Q: What surface does this minibinder cover on its target, the alphaproteobacterial regulatory protein RecX?

Target: MISEYLKKYSYYYLTRYSVTKKKFENILKRKISKDYFQKKISTEEKNKYISEIPEIVDHHKKNGCFNEKNLIDLKINSLIEKGYSLKKIKISLIKLCFNKEILDTKMSSLYSNERLNYDLMENFFNRSKIFINNAQKKNDFKKILNKFINMGFEYNESLDYLKQKLNFYDHP

Starting binder: MSERDRRRRERRRLKLEDRLQRAKVLFQQASSELRDYSRSSSSSGSSSGDDSPSPREEAAEIIAFVADAIPRVERRLARLRRR

The two are predicted to dock like this:
């Protein structure tokens, strides 16, 4: 029988948040570890609750609480609107523990979209205008380029984009 | 309304619809568990003397929480449709 501690938290969490099955397992482990570290539960309780995780996660899976195909589309669209690079999108999806086949299929589709990477750089440029304007005042093109590279955009693509966008024909 | 605003509104709608459907699934699941406790446990389970809630009381608390979430999400969806 699953403890009321773990059951109650699982329902409260899943009522509010969409999550992959694997990520939810990790969330439960972190909840238990935090409460143990804060002395809210004993060592015996911690070990008991950890042993119950497979059963409660499988119970919710069987009832359809983990729709990874729908969730990955929602997350991708949100990250695109935030101006993430394709590299940062992939890292974010890996952190959410999506099924590898689903993730690889979606990332292949995104990489095959030739215009998407340009649109992402455009989104990031527009969200970074204060930084870019300040660096332009100092004639510091390398600082702008490094900003793009640190966001996960490829060097040559960033360079070509920025040369066109900023009209940098006379470089240092 | 701009195309960006339309996409953002559509994403919000899809997230709320997913959340509503999951809350309905969780409600059905918790209700089924409560019925199982009623069938399998004796009606005399209140004799424990323990201050902790019984499994039946915990199931009822979970049902109430999930059921309360449904109208909150429905109100948010209704507001999106009016805009």
């Amino acid at each position: 029988m699953i403890s009321e501690y773990l059951k109650k938290y699982s329902y409260y969490y899943l009522t509010r948040y969409s999550v992959t099955k694997k990520k939810f397992e990790n969330i439960l482990k972190r909840k238990i570890s935090k409460d143990y570290f804060q002395k809210k539960i004993s060592t015996e309780e911690k070990n008991k609750y950890i042993s119950e995780i497979p059963e409660i996660v499988d119970h919710h899976k069987k009832n359809g609480c983990f729709n990874e195909k729908n969730l990955i589309d929602l997350k991708i669209n949100s990250l695109i609107e935030k101006g993430y690079s394709l590299k940062k999108i992939k890292i974010s999806l890996i952190k959410l523990c999506f099924n590898k086949e689903i993730l690889d299929t979606k990332m292949s589709s995104l990489y095959s979209n030739e215009r998407l990477n340009y649109d992402l750089m455009e989104n990031f440029f527009n969200r970074s205008k204060i930084f870019i304007n300040n660096a332009q005042k100092k004639n510091d093109f390398k600082k702008i380029l490094n900003k793009f590279i640190n966001m996960g955009f490829e060097y040559n693509e960033s360079l070509d984009y920025l040369k066109q966008k900023l009209n940098f024909y006379d470089h240092p | 309304m701009s195309e960006r605003d339309r996409r953002r509104r559509e994403r919000r709608r899809l997230k709320l619809e997913d959340r509503l459907q999951r809350a309905k699934v969780l409600f059905q699941q918790a209700s089924s568990e409560l019925r199982d406790y009623s069938r399998s446990s004796s009606s005399s389970g209140s004799s424990s003397g323990d201050d902790s809630p019984s499994p039946r009381e915990e199931a009822a608390e979970i049902i109430a929480f999930v059921a309360d979430a449904i109208p909150r999400v429905e109100r948010r969806l209704a507001r999106l449709r009016r805009r």

A: Its two helices cover a mostly helical surface running from RecX's Lys7 and Tyr11, past loops at Ser18 and Cys65, to Leu74 and Glu81. All structures and binding effects here are computed, not measured.

Q: Does changing binder arginine 22 to threonine and arginine 81 to alanine enhance affinity?

A: No, predicted affinity diminishes, so the start remains the working design. Arg22 hydrogen-bonds to RecX's Ser18 and the backbone of Leu14 and Tyr17; shorter threonine loses those bonds. That probably explains the drop, since binder position 81 makes no lasting contact.

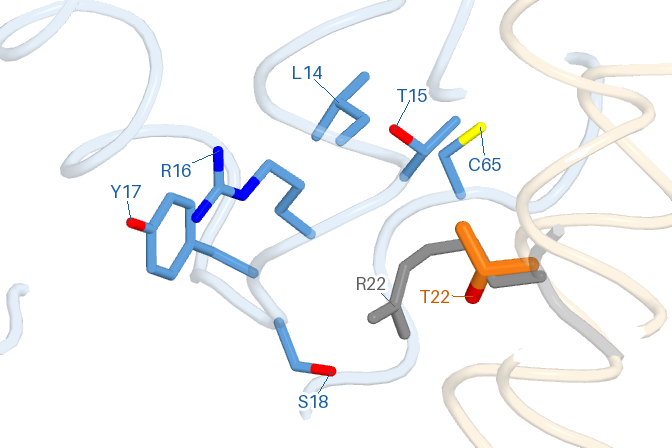
Arginine 22 to threonine near RecX's Leu14, Tyr17 and Ser18, with the old side chain gray, the new orange and target residues blue. In every panel, a dashed line is a polar contact in that particular model; only those that persist from model to model count as bonds in the text.

Q: What does arginine 19 to tryptophan do to the complex?

A: It greatly weakens the modelled complex, leaving no reliable placement. Arg19 only grazes RecX's Thr15 and Arg16, so lost contacts hardly explain this; the bulky ring may not fit.

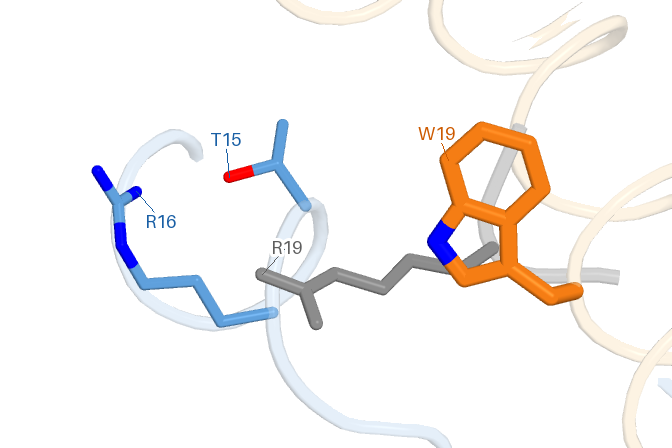
Arginine 19 to tryptophan near RecX's Thr15 and Arg16.

Q: What follows from arginine 7 to methionine with phenylalanine 65 to tryptophan?

A: Sharply reduced predicted binding, with no dependable pose. Methionine cannot keep Arg7's salt bridge to RecX's Glu81, and tryptophan may crowd the target's Tyr12, Thr15 and Arg16, where Phe65 rests. Either could be responsible.

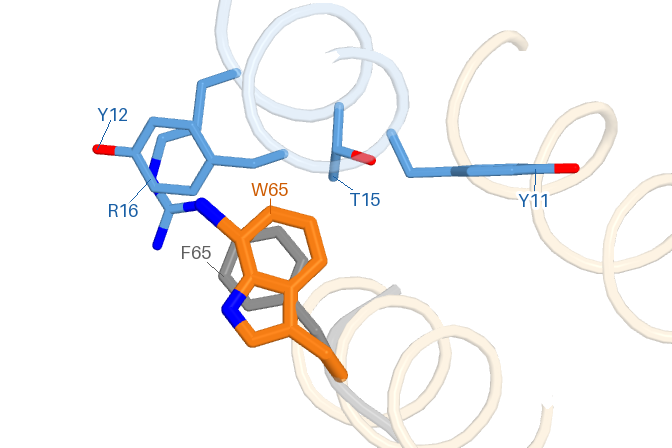
Phenylalanine 65 to tryptophan near RecX's Tyr12, Thr15 and Arg16.

Q: Would arginines 7 and 11 to tyrosine, glutamate 33 to valine and isoleucine 62 to tryptophan give a firmer hold?

A: No, a far looser one is predicted, its geometry uncertain. These replacements remove charges that pair with RecX's Glu81 and Lys7 and add bulk beside its Tyr11.

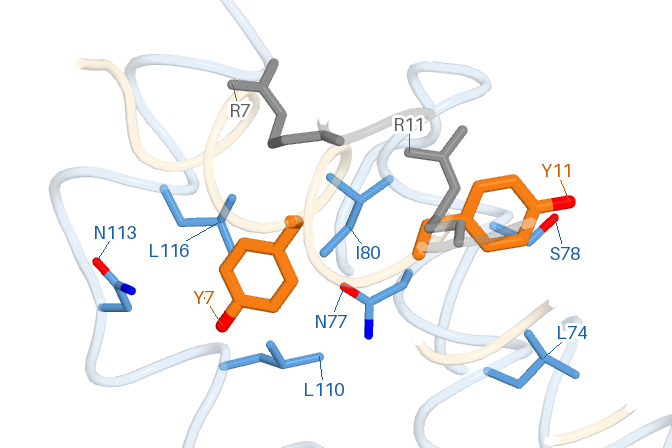
Arginines 7 and 11 to tyrosine near RecX's Leu74, Asn77 and Ser78.

Q: Is the binder stronger or weaker with leucine 26 to valine, glutamine 29 to phenylalanine, proline 55 to serine and glutamate 61 to tyrosine?

A: Much weaker in the prediction, and not reliably docked. Possible costs include Gln29's hydrogen bonds to RecX's Tyr11, His59, His60 and Asn63, Leu26's packing around target Leu14, and Glu61's salt bridge to target Lys8.

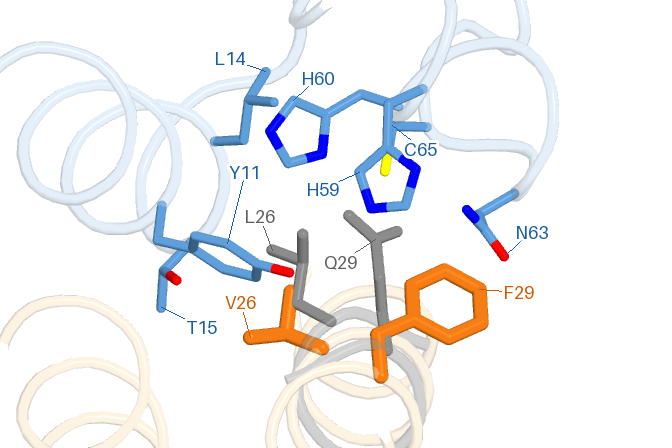
Glutamine 29 to phenylalanine and leucine 26 to valine, laid onto the earlier pose, near RecX's Tyr11 and Asn63.

Q: Does alanine 30 to leucine tighten or loosen binding?

A: It loosens computed binding greatly, and no convincing arrangement emerges. Ala30 sits against RecX's Tyr11, apparently with room only for a small side chain.

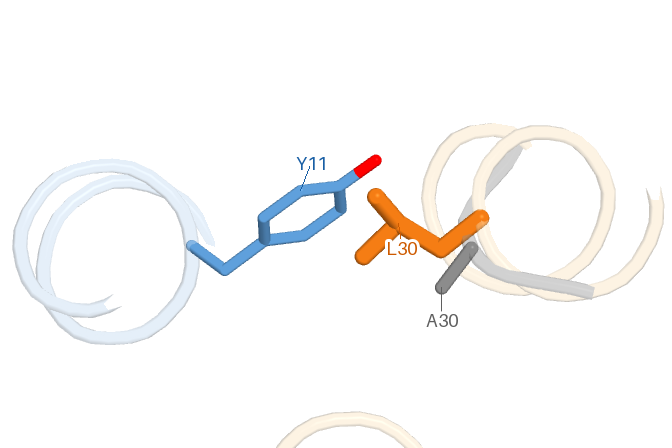
Alanine 30 to leucine beside RecX's Tyr11.

Q: Is affinity enhanced by arginine 7 to glutamate, glutamate 33 to aspartate, tyrosine 37 to asparagine and isoleucine 62 to serine?

A: No, expected affinity falls steeply, and the pose is unresolved. Glu7 may repel RecX's Glu81, while serine offers little to replace Ile62's packing against the target's Lys7, Lys8 and Tyr11. No single cause is isolated.

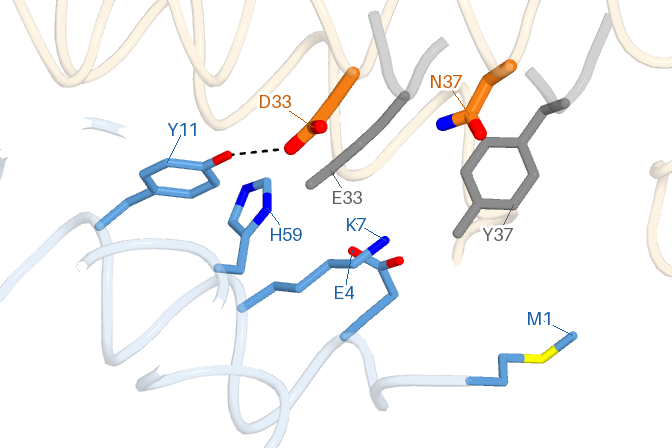
Glutamate 33 to aspartate and tyrosine 37 to asparagine near RecX's Lys7, Tyr11 and His59.

Q: How does glutamate 33 to phenylalanine alone affect the complex?

A: It weakens the predicted complex severely, with no trustworthy pose. Glu33 forms a salt bridge with RecX's Lys7 and hydrogen bonds with its Tyr11 and His59. A rigid nonpolar ring supplies neither and may also crowd the site.

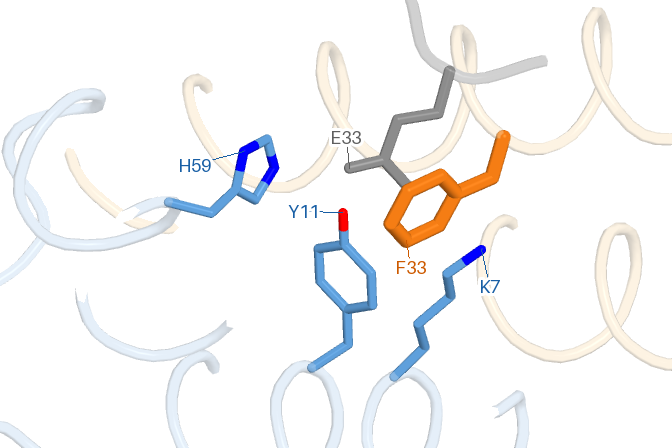
Glutamate 33 to phenylalanine near RecX's Lys7, Tyr11 and His59.

Q: What is the consequence of alanine 59 to methionine with phenylalanine 65 to methionine?

A: Enhanced predicted binding, making this the working design. Met59 reaches RecX's Lys7, where alanine has no steady contact. Met65 lies against the target's Tyr11 and Tyr12, giving up Thr15 and Arg16. Flexible nonpolar chains may suit this patch, though their contributions cannot be separated.

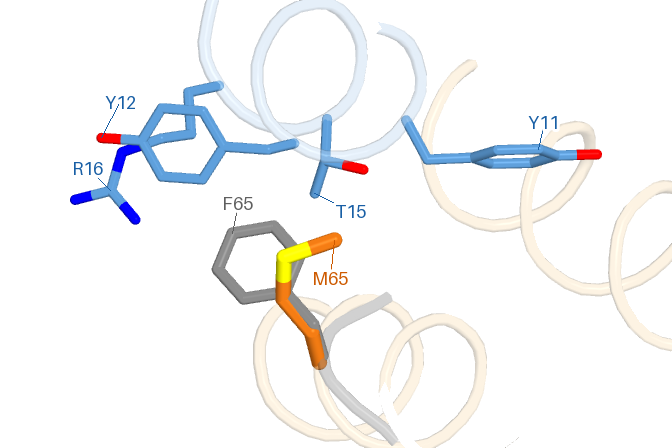
Phenylalanine 65 to methionine near RecX's Tyr11 and Tyr12.

Q: Would alanine 23 to leucine make the binder hold more firmly?

A: Yes, more firmly as modelled, and it is kept. Leucine packs against RecX's Thr15, seemingly filling a gap that alanine leaves. Binder Arg19 also gains a hydrogen bond to that threonine's backbone.

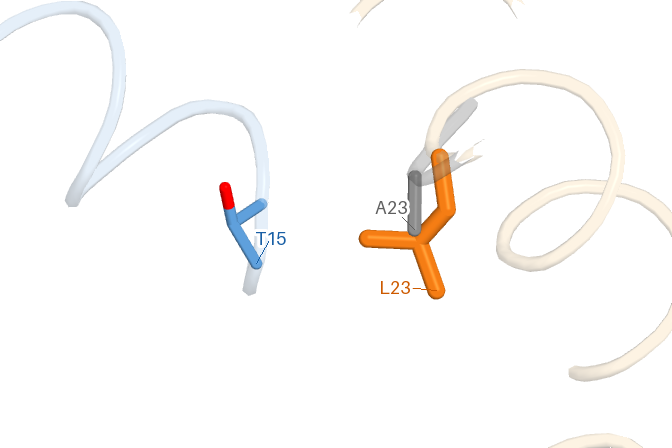
Alanine 23 to leucine beside RecX's Thr15.

Q: Do arginine 11 to isoleucine, leucine 14 to glycine, aspartate 18 to histidine and valine 25 to asparagine make a stronger or weaker binder?

A: A stronger one by prediction, and all four carry forward. His18 keeps aspartate's bond to RecX's Ser18, adds bonds to the Phe66 and Asn67 backbone, and nestles against Asn70, Leu71 and Leu74. Asn25 bonds to the target backbone at Asn63 and Gly64. Ile11 retains packing but loses the salt bridge to target Glu81, while binder Arg4 gains one. Credit belongs to the whole step.

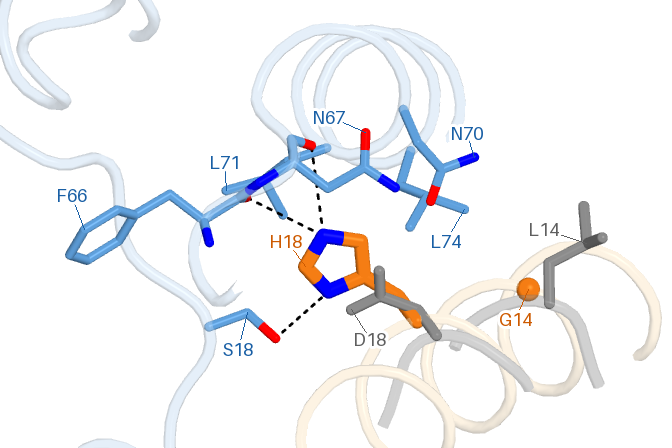
Aspartate 18 to histidine and leucine 14 to glycine near RecX's Ser18, Asn67 and Leu74.

Q: Is binding tighter or looser with arginine 22 to lysine, leucine 23 to isoleucine, glutamate 58 to aspartate and glutamate 61 to valine?

A: Far looser, according to the prediction. Ile23 only skims RecX's Thr15, binder positions 58 and 61 lose touch, and His18's hydrogen bonds shift to target Asn70. Lys22 preserves arginine's bonds, and the contacts do not fully explain so large a drop.

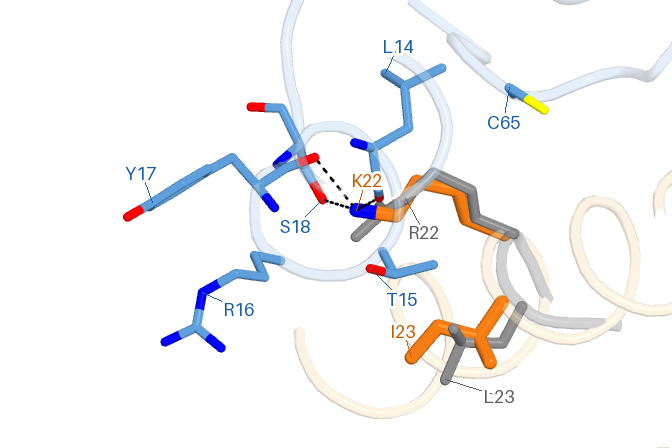
Arginine 22 to lysine and leucine 23 to isoleucine near RecX's Leu14, Thr15 and Ser18.

Q: Does histidine 18 to phenylalanine enhance affinity?

A: No, predicted affinity is comparable, so histidine stays. Phenylalanine loses the hydrogen bonds but still covers RecX's Asn67, Asn70, Leu71 and Leu74, suggesting that ring packing is enough here.

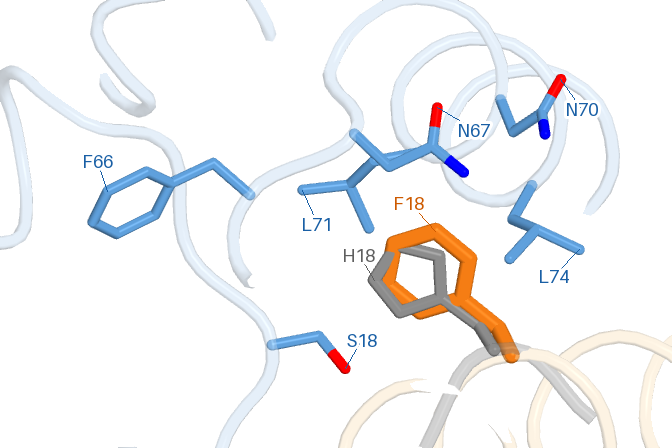
Histidine 18 to phenylalanine near RecX's Asn67, Leu71 and Leu74.

Q: What do lysine 15 to glutamate and serine 32 to arginine do to the complex's strength?

A: Nothing notable in the model, and neither is kept. Position 15 merely brushes RecX's Leu74 with either charge, and Arg32's new hydrogen bond to target Asn63 brings no evident net gain.

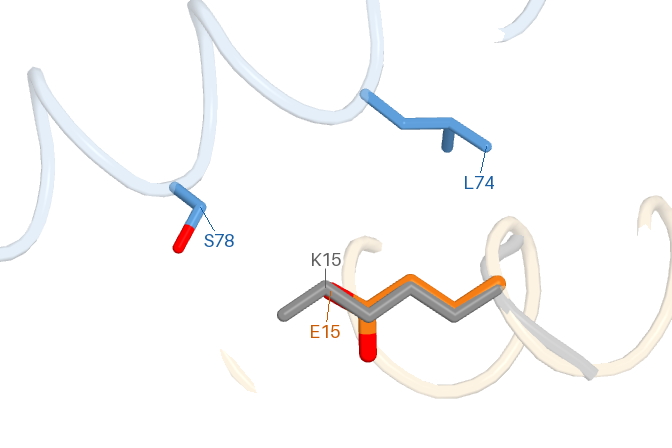
Lysine 15 to glutamate near RecX's Leu74 and Ser78.

Q: How would you summarise glycine 14 to alanine with glutamine 29 to serine?

A: Essentially unaltered predicted binding, so the working design stands. Ser29 keeps a hydrogen bond to RecX's His59 and trades the one to Asn63 for Tyr11. Binder position 14 stays marginal.

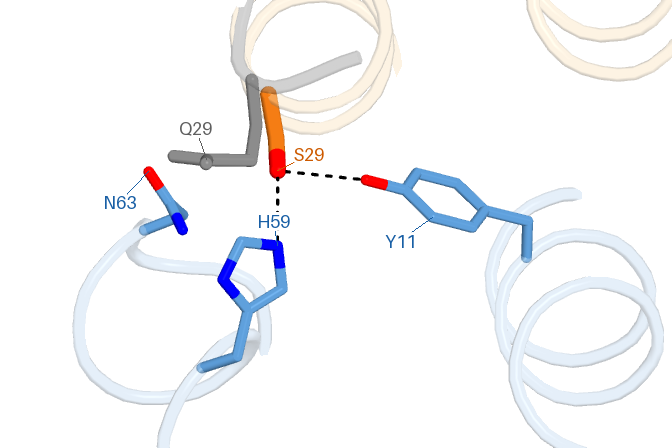
Glutamine 29 to serine near RecX's Tyr11, His59 and Asn63.

Q: Would glycine 14 to alanine, lysine 15 to glutamate, glutamine 29 to serine and glutamate 33 to methionine firm up the hold?

A: No, the computed hold is about the same, and none is adopted. Met33 loses glutamate's polar bonds but lies along RecX's Lys7 and His59. Flexible packing may compensate here, where phenylalanine apparently cannot.

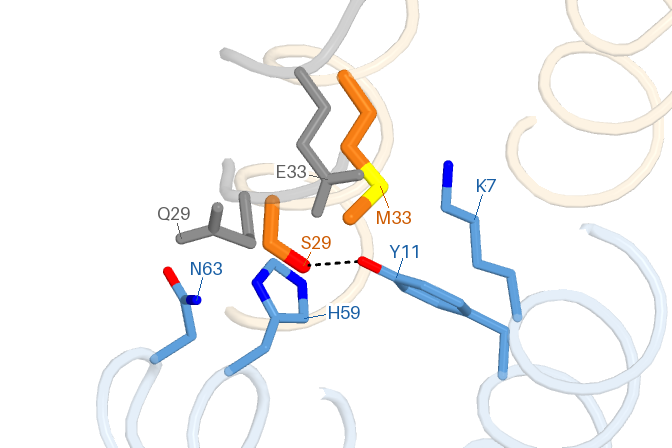
Glutamine 29 to serine and glutamate 33 to methionine near RecX's Lys7, Tyr11 and His59.

Q: Is the binder stronger or weaker with arginine 22 to lysine, proline 55 to leucine, glutamate 58 to methionine and isoleucine 62 to threonine?

A: Neither; predicted binding is similar, and the working design is unchanged. Met58 replaces a like-charge encounter with RecX's Glu4 by packing against Glu4, Lys7 and Lys8, while Thr62 loses contact with that Lys8, perhaps offsetting the benefit. Lys22 again preserves arginine's bonds, so it is unlikely to explain the earlier steep drop alone.

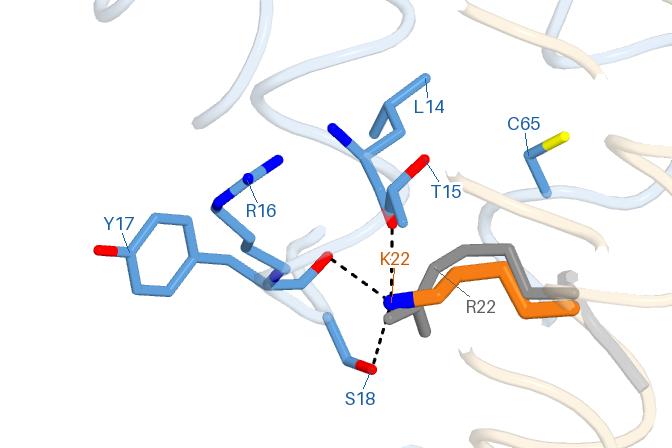
Arginine 22 to lysine near RecX's Leu14, Tyr17 and Ser18.

Q: Which design is best overall?

A: The one combining Ile11, Gly14, His18, Leu23, Asn25, Met59 and Met65, confidently docked and predicted to bind far better than the start: MSERDRRRREIRRGKLEHRLQRLKNLFQQASSELRDYSRSSSSSGSSSGDDSPSPREEMAEIIAMVADAIPRVERRLARLRRR

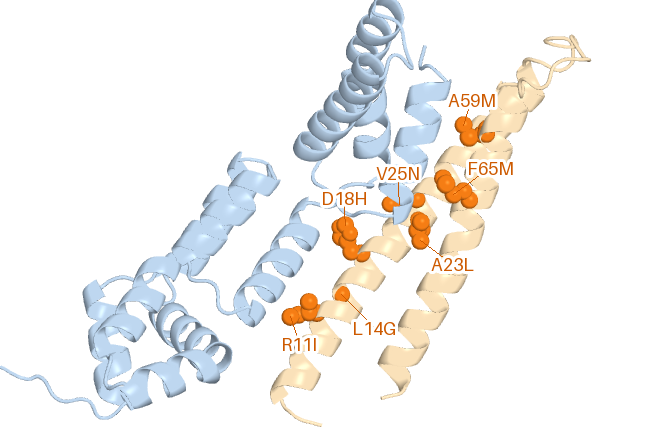
The final complex, with RecX pale blue, the binder pale orange and changed side chains as orange spheres.

Q: What does RecX want from a binder?

A: Near the target's loops, the predictions favor a ring at binder position 18, a long, positive hydrogen-bond donor at 22, leucine at 23 and possibly asparagine at 25. Around RecX's Lys7 and Tyr11, they favor small Ala30, a hydrogen-bonding residue at 29, glutamate or perhaps methionine at 33, and nonpolar packing from 26, 59, 62 and 65. Binder arginines 4, 7 and 8 complement the target's Glu81.

They argue against tryptophan at 19, leucine at 30 and phenylalanine at 33. Less certainly, because other replacements accompany them, they also disfavor shortening 22 to threonine and removing Arg7.